The target is a bacterial phage tail protein, or possibly one domain of it.

Target sequence: MALGLIVKTGRILTAKLLLGQAVDGITHCAIGDGDASFSDPQNPPAPDIGQTGLRNERARKRYYKRTFLKEDAEGALLVNGVRYLETGEETNTIGIFFRFDEAEANGITIREYGFFGGDVQYVQSVTGDLAMGGVFHQDTNPTGEVLHPGYLYEVKNIPDFNKISDTRVELVGIIKI

Its site centers on a strand running from Arg168 to Lys176, flanked by side chains such as Tyr113, Phe115 and Phe161, and extends to the protein's N-terminal segment. The binder is a 63-residue minibinder.

Starting binder sequence: MTFYQRIELTYKKGGKTIVIIMDFSSSDDDDDDDDDDYYYRVREYDDDGNYTEELKKYEYLLR

The binder's first strand pairs with the target's Arg168–Lys176 strand through backbone hydrogen bonds, while its second pairs with the target's Gly4 and Ile6. All structures and affinity rankings here are predictions, with no experimental measurements behind them.

Each step makes substitutions in the parent sequence, the best binder so far, and is compared with it. Substituted residues always belong to the binder, and the residues they contact to the target.

## Step 1: E8T

Binder Glu8, in the first strand, pairs through its backbone with target Glu170, bringing like charges close together. With threonine, predicted affinity increases, and E8T enters the parent sequence. The backbone pairing persists, so the gain probably reflects relief of repulsion, perhaps helped by threonine's preference for strands.

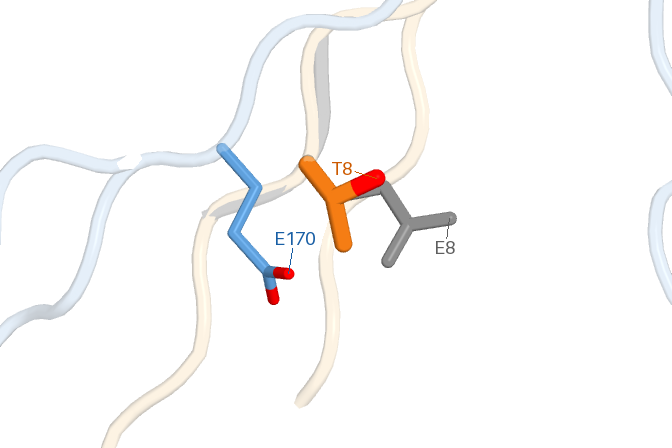
E8T beside target Glu170, with the old side chain in gray, the new one in orange and target residues in blue. The close-ups each come from a single predicted structure, whose polar contacts are dashed; the description keeps to bonds found in a majority of the models.

## Step 2: L9D

Next along the strand, Leu9 packs against target Phe161 and Thr167. Aspartate ranks far lower and is discarded. It touches Phe161 and Val169 and hydrogen-bonds to Thr167, but that likely cannot repay the cost of stripping water from a charge in nonpolar surroundings.

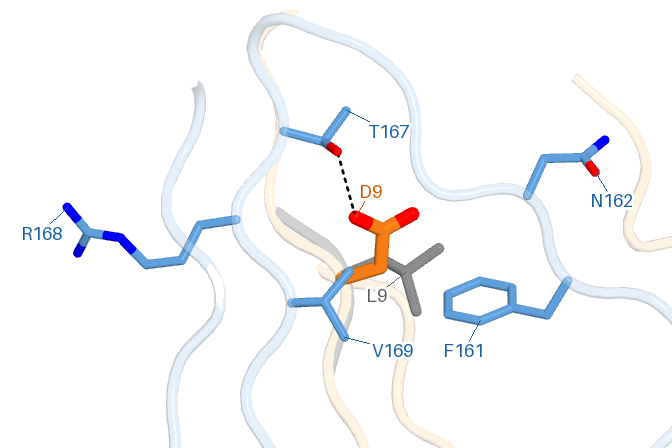
L9D with target Phe161, Thr167 and Val169.

## Step 3: R6E

First-strand Arg6 hydrogen-bonds to the backbone of target Leu78, rests on Val79 and pairs with Val172. Reversing its charge sharply decreases predicted affinity, so arginine stays. Glu6 keeps the other contacts but loses the Leu78 bond, plausibly because a carboxylate cannot donate to a backbone carbonyl.

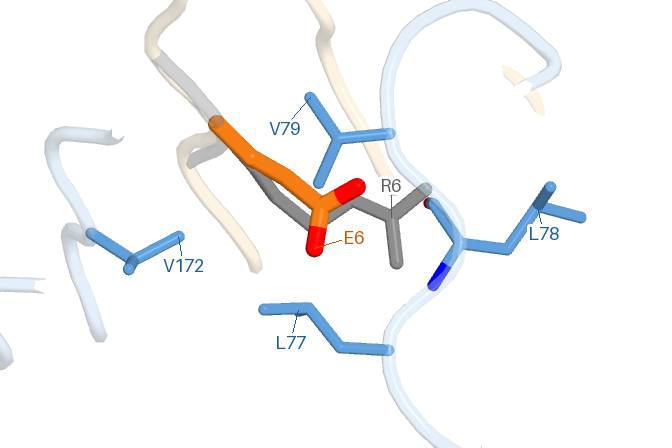
R6E with target Leu78, Val79 and Val172.

## Step 4: Y11W

Tyr11, late in the first strand, lies against target Thr167. The tryptophan variant ranks far below the parent sequence and is dropped. Trp11 touches the same residue, so the contacts leave this result unexplained.

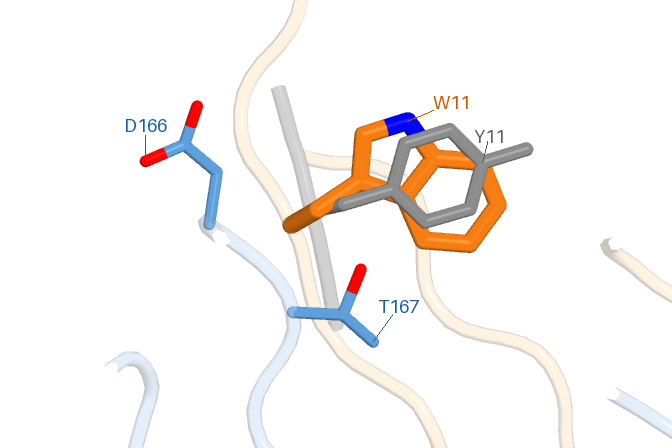
Y11W near target Asp166 and Thr167.

## Step 5: T8S+F24I+D34N+Y58G

Thr8 pairs with target Glu170, while second-strand Phe24 packs against Tyr113, Lys156 and Ile158 and forms a backbone hydrogen bond to Asn80. In the loops, Asp34 grazes the target's N-terminus, and Tyr58 meets Gln42, Pro159 and Asp160.

Predicted affinity decreases steeply, and the set is rejected. The binder shifts on the target: Ser8 still pairs, but Ile24 trades its former partners for target Met1, and Asn34 and Gly58 make little or no contact. Lost aromatic packing may contribute, though no single substitution can be blamed.

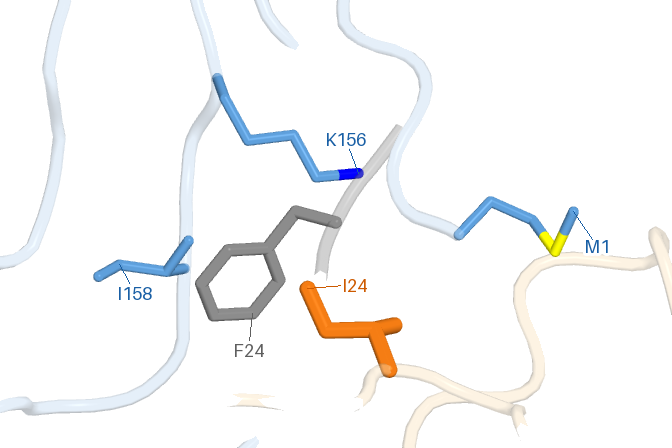
F24I with target Met1, Lys156 and Ile158, the old binder overlaid on the new pose.

## Step 6: D30P

Asp30 sits in an acidic binder loop and touches target Ile49. Proline ranks higher and is carried forward. Pro30 packs against target Leu5, and binder Asp32 gains backbone pairing with target Leu3. A rigid, nonpolar ring may both suit the leucine and settle the loop along the target's N-terminal segment.

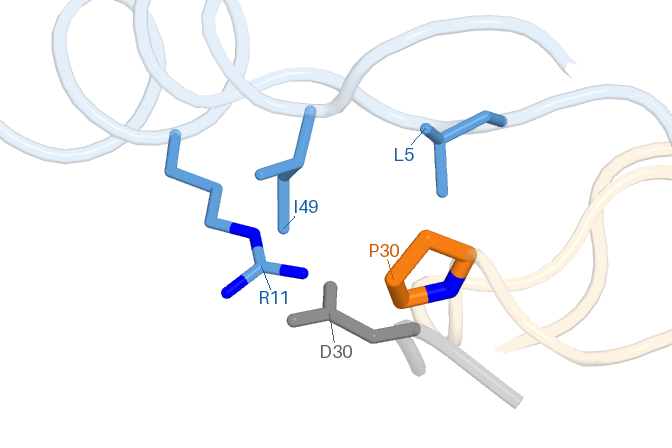
D30P with target Leu5, Arg11 and Ile49.

## Step 7: T2R

At the start of the first strand, Thr2 pairs through its backbone with target Lys176. Arginine decreases predicted affinity and is not kept. The pairing survives, although binder Asp32 loses its bond to target Leu3. Placing a positive charge beside the lysine is a plausible cause.

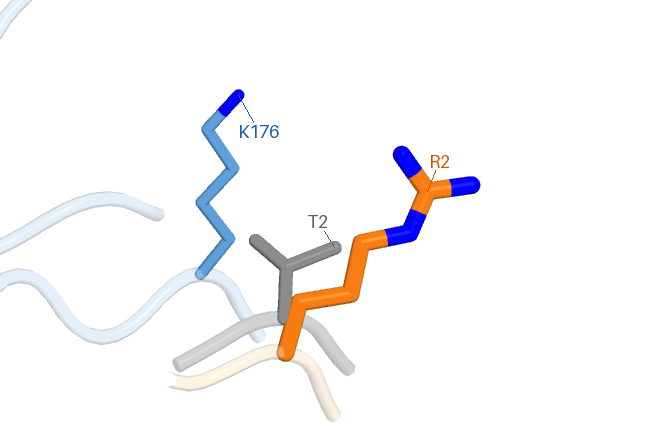
T2R beside target Lys176.

## Step 8: F3L

First-strand Phe3 nestles among target Ile6, Phe115, Tyr153, Glu154, Gly173 and Ile175. The leucine variant ranks lower, leaving phenylalanine in place. Leu3 of the binder no longer reaches Phe115 or Gly173, suggesting that this largely nonpolar pocket is better filled by a broad aromatic ring.

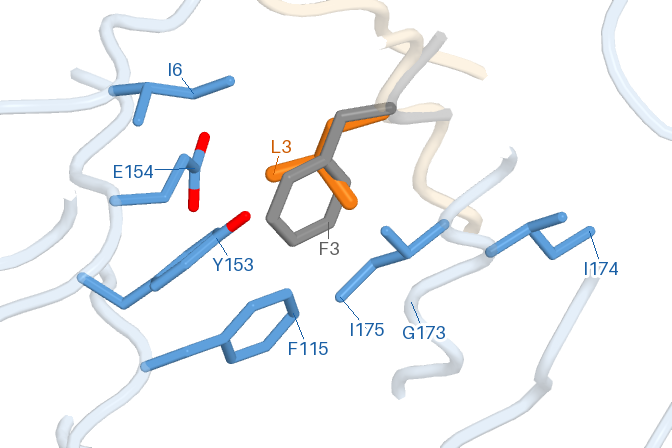
F3L with target Ile6, Phe115, Tyr153, Gly173 and Ile175.

## Step 9: F24Y

Phe24 now contacts target Met1 as well as Asn80, Tyr113, Lys156 and Ile158. Adding a hydroxyl leaves predicted affinity about the same, and the parent sequence stands. Tyr24 keeps all these partners except Met1, so either ring appears to serve.

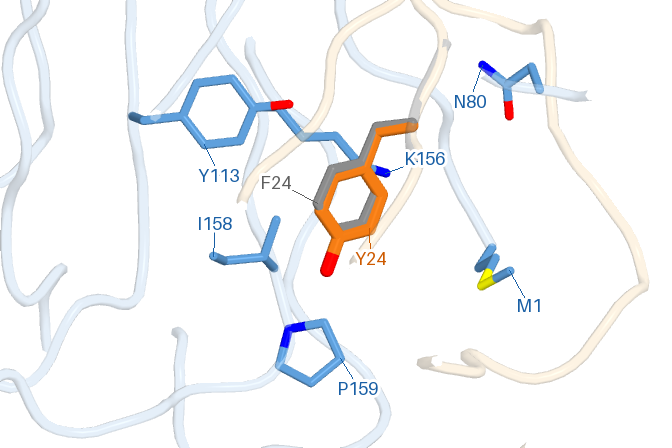
F24Y with target Met1, Asn80, Tyr113, Lys156 and Ile158.

## Step 10: Q5E

Gln5, in the first strand, packs against target Tyr113 and Phe115 and hydrogen-bonds to the tyrosine. Predicted affinity decreases with glutamate, which is set aside. Glu5 retains the packing, but it loses the hydrogen bond and brings a negative charge close to target Glu154, where repulsion is likely.

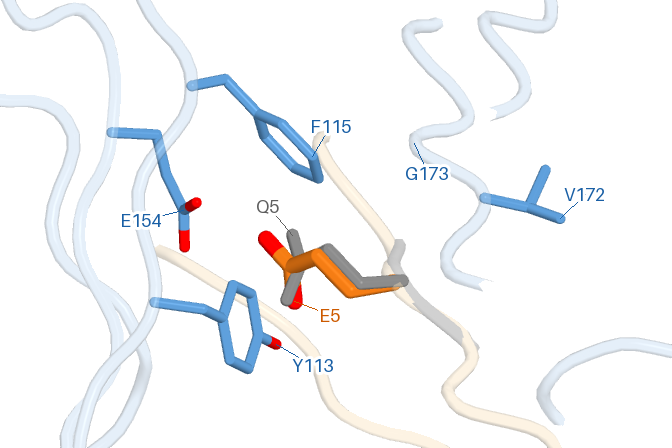
Q5E with target Tyr113, Phe115 and Glu154.

## Step 11: F24L

This substitution replaces the ring lying against target Met1, Tyr113, Lys156 and Ile158 with a branched aliphatic side chain. It ranks lower and is not adopted. Leu24 loses both Met1 and Ile158. Since tyrosine gave up Met1 without penalty, the missing reach to Ile158 is the likelier explanation.

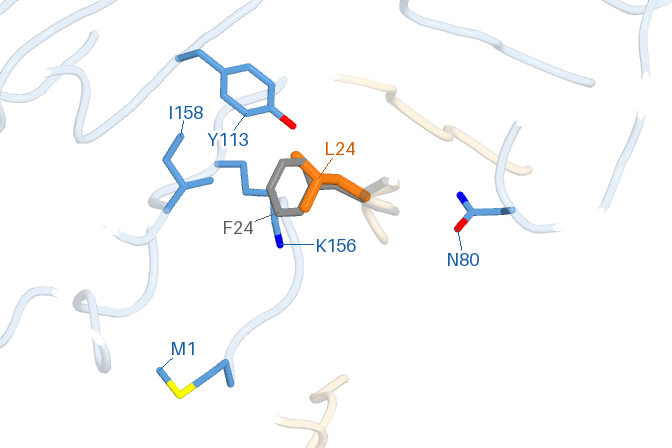
F24L with target Met1, Tyr113, Lys156 and Ile158.

## Step 12: M1I+F3L+Q5M+S26T

Binder Met1 rests on target Ile6, Tyr153 and Ile177. Phe3 occupies its pocket, Gln5 meets Tyr113 and Phe115, and second-strand Ser26 touches Gly4 and hydrogen-bonds to Glu154.

The combination ranks far lower and is abandoned. Met5 and Thr26 gain contacts, but Ile1 only skims the surface, and the binder's new Leu3 loses Ile6, Phe115 and Gly173. F3L was already unfavorable alone; the others' shares cannot be separated here.

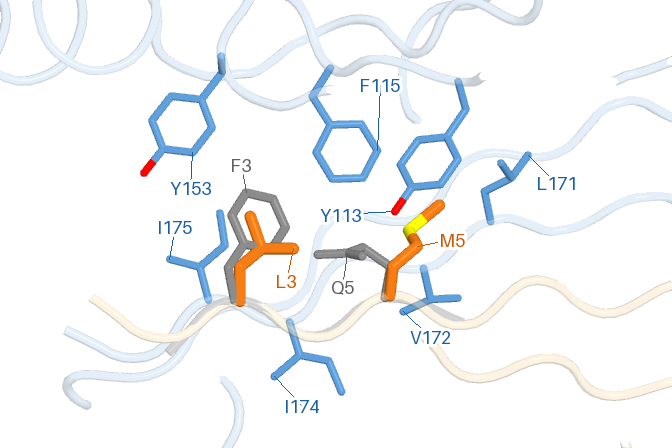
F3L and Q5M with target Tyr113, Phe115, Tyr153, Leu171 and Val172.

## Step 13: Y4F

First-strand Tyr4 packs against target Asn80 and pairs with Ile174. Removing the hydroxyl makes no appreciable difference to the ranking, and tyrosine is retained. Phe4 preserves both interactions, which suggests the hydroxyl contributes little.

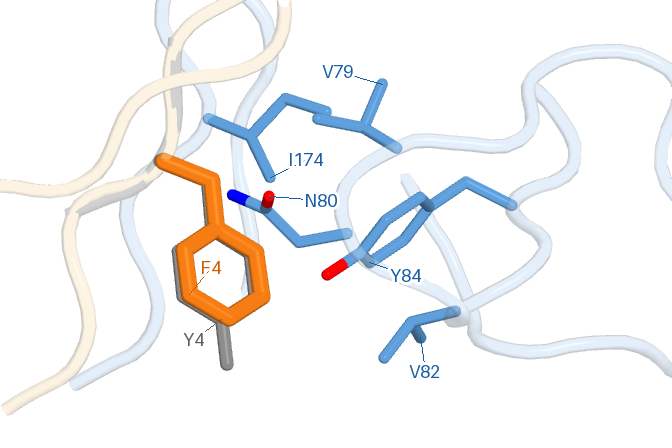
Y4F with target Val79, Asn80 and Ile174.

## Step 14: T2E+Q5V+K12P+L62N

Thr2 pairs with target Lys176, and Gln5 meets Tyr113 and Phe115. Lys12, on the first strand, brushes Asp166, while Leu62, in the binder's tail, lightly touches the loop around Phe161.

Predicted affinity increases, and all four substitutions join the parent sequence. Glu2 adds packing against Lys176, Val5 keeps both aromatic partners without the hydrogen bond, Pro12 settles against Asp166, and Asn62 makes little contact. Opposite charges near Lys176 and a strand-favoring valine could each help, but neither is tested alone.

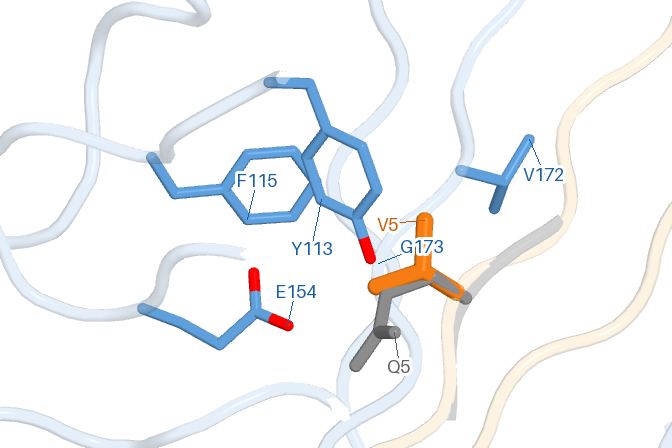
Q5V with target Tyr113, Phe115 and Glu154.

## Step 15: Y58N

Loop residue Tyr58 packs against target Pro41, Gln42, Pro159 and Asp160, also hydrogen-bonding to the aspartate. With asparagine, predicted affinity is essentially unchanged, so the parent sequence is kept. Asn58 merely grazes Gln42, but binder Tyr38 and Tyr60 pick up Pro159 and Gln42, respectively, and may compensate.

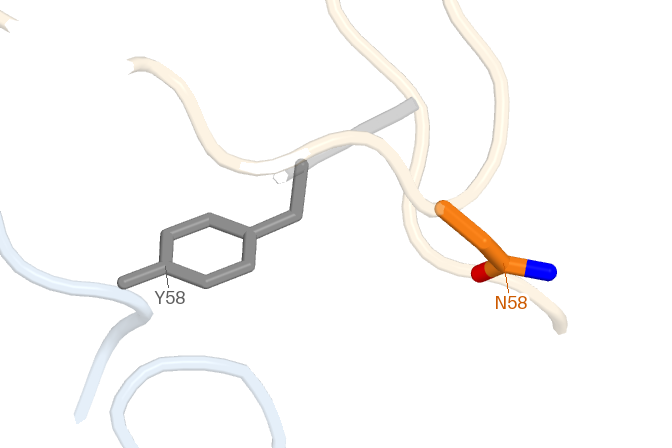
Y58N, with the old binder overlaid on the new pose and no target residue close enough to draw.

## Step 16: V5M

Val5 sits against target Tyr113 and Phe115. Methionine ranks lower, and valine remains. Met5 reaches farther, to Leu171 and Val172, yet binder Phe3 loses touch with target Ile26. The longer side chain may disturb its neighbor's fit, so extra contacts need not mean a better design.

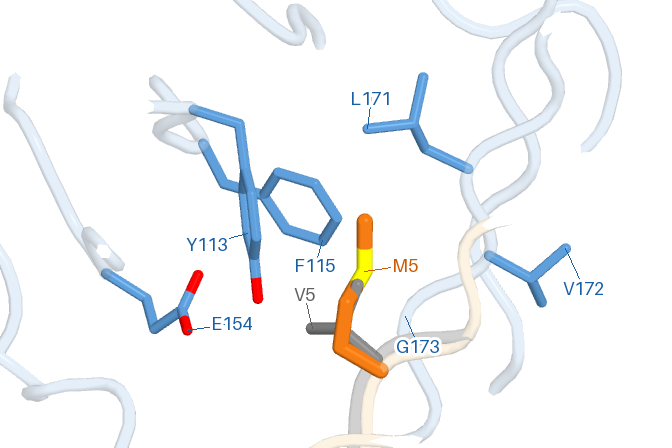
V5M with target Tyr113, Phe115, Leu171 and Val172.

## Step 17: F3N+Y11H+P12T+S27H

Phe3 fills the pocket by target Phe115, Tyr11 lies against Asp166 and Thr167, and Pro12 touches Asp166. Second-strand Ser27 pairs with Gly4 and Ile6.

A large decrease in predicted affinity rules this set out. Asn3 and His11 form new hydrogen bonds and His27 keeps its pairing, but Thr12 loosens from Asp166 and binder Glu2 loses its backbone bond to Lys176. Asn3 also gives up most of the pocket packing, a likely contributor given F3L, although its effect is not isolated.

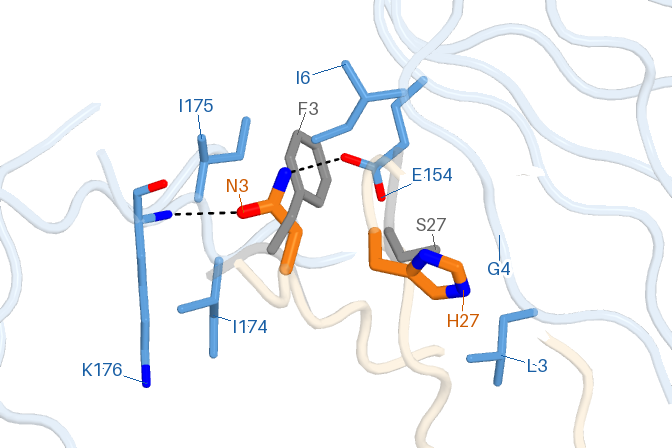
F3N and S27H with target Leu3, Gly4, Ile6, Glu154, Ile175 and Lys176.

## The resulting design

The best design comes from step 14 and carries T2E+Q5V+E8T+K12P+D30P+L62N. It ranks far higher than the starting binder, and its interface is predicted with confidence.

Final binder sequence: MEFYVRITLTYPKGGKTIVIIMDFSSSDDPDDDDDDDYYYRVREYDDDGNYTEELKKYEYLNR

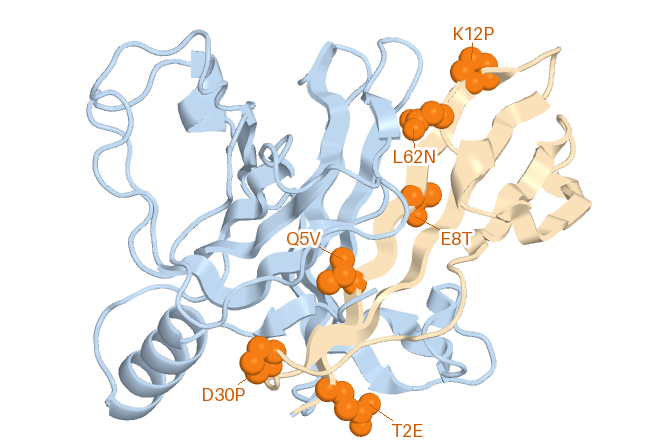
The final complex, with the target in pale blue, the binder in pale orange and side chains that differ from the start as orange spheres.

## What the target wants

The predictions favor a binder that pairs one strand with target Arg168–Lys176 and another with the N-terminal segment, with well-fitted side chains along both. Binder position 3 prefers phenylalanine in the pocket by target Phe115, position 9 a nonpolar leucine against Phe161, and position 24 an aromatic ring reaching Ile158. Arginine suits position 6, where it bonds to the target's Leu78 backbone.

Threonine at binder position 8 and proline at 30 each improve the ranking alone, whereas Glu2, Val5, Pro12 and Asn62 are supported only as a group. Position 4 accepts tyrosine or phenylalanine, and Tyr58 appears replaceable despite its contacts.

The modelled outcomes argue against acidic residues at binder positions 5, 6, 8 and 9, arginine at 2, methionine in place of Val5, tryptophan at 11, and shrinking the aromatic side chains at 3 and 24.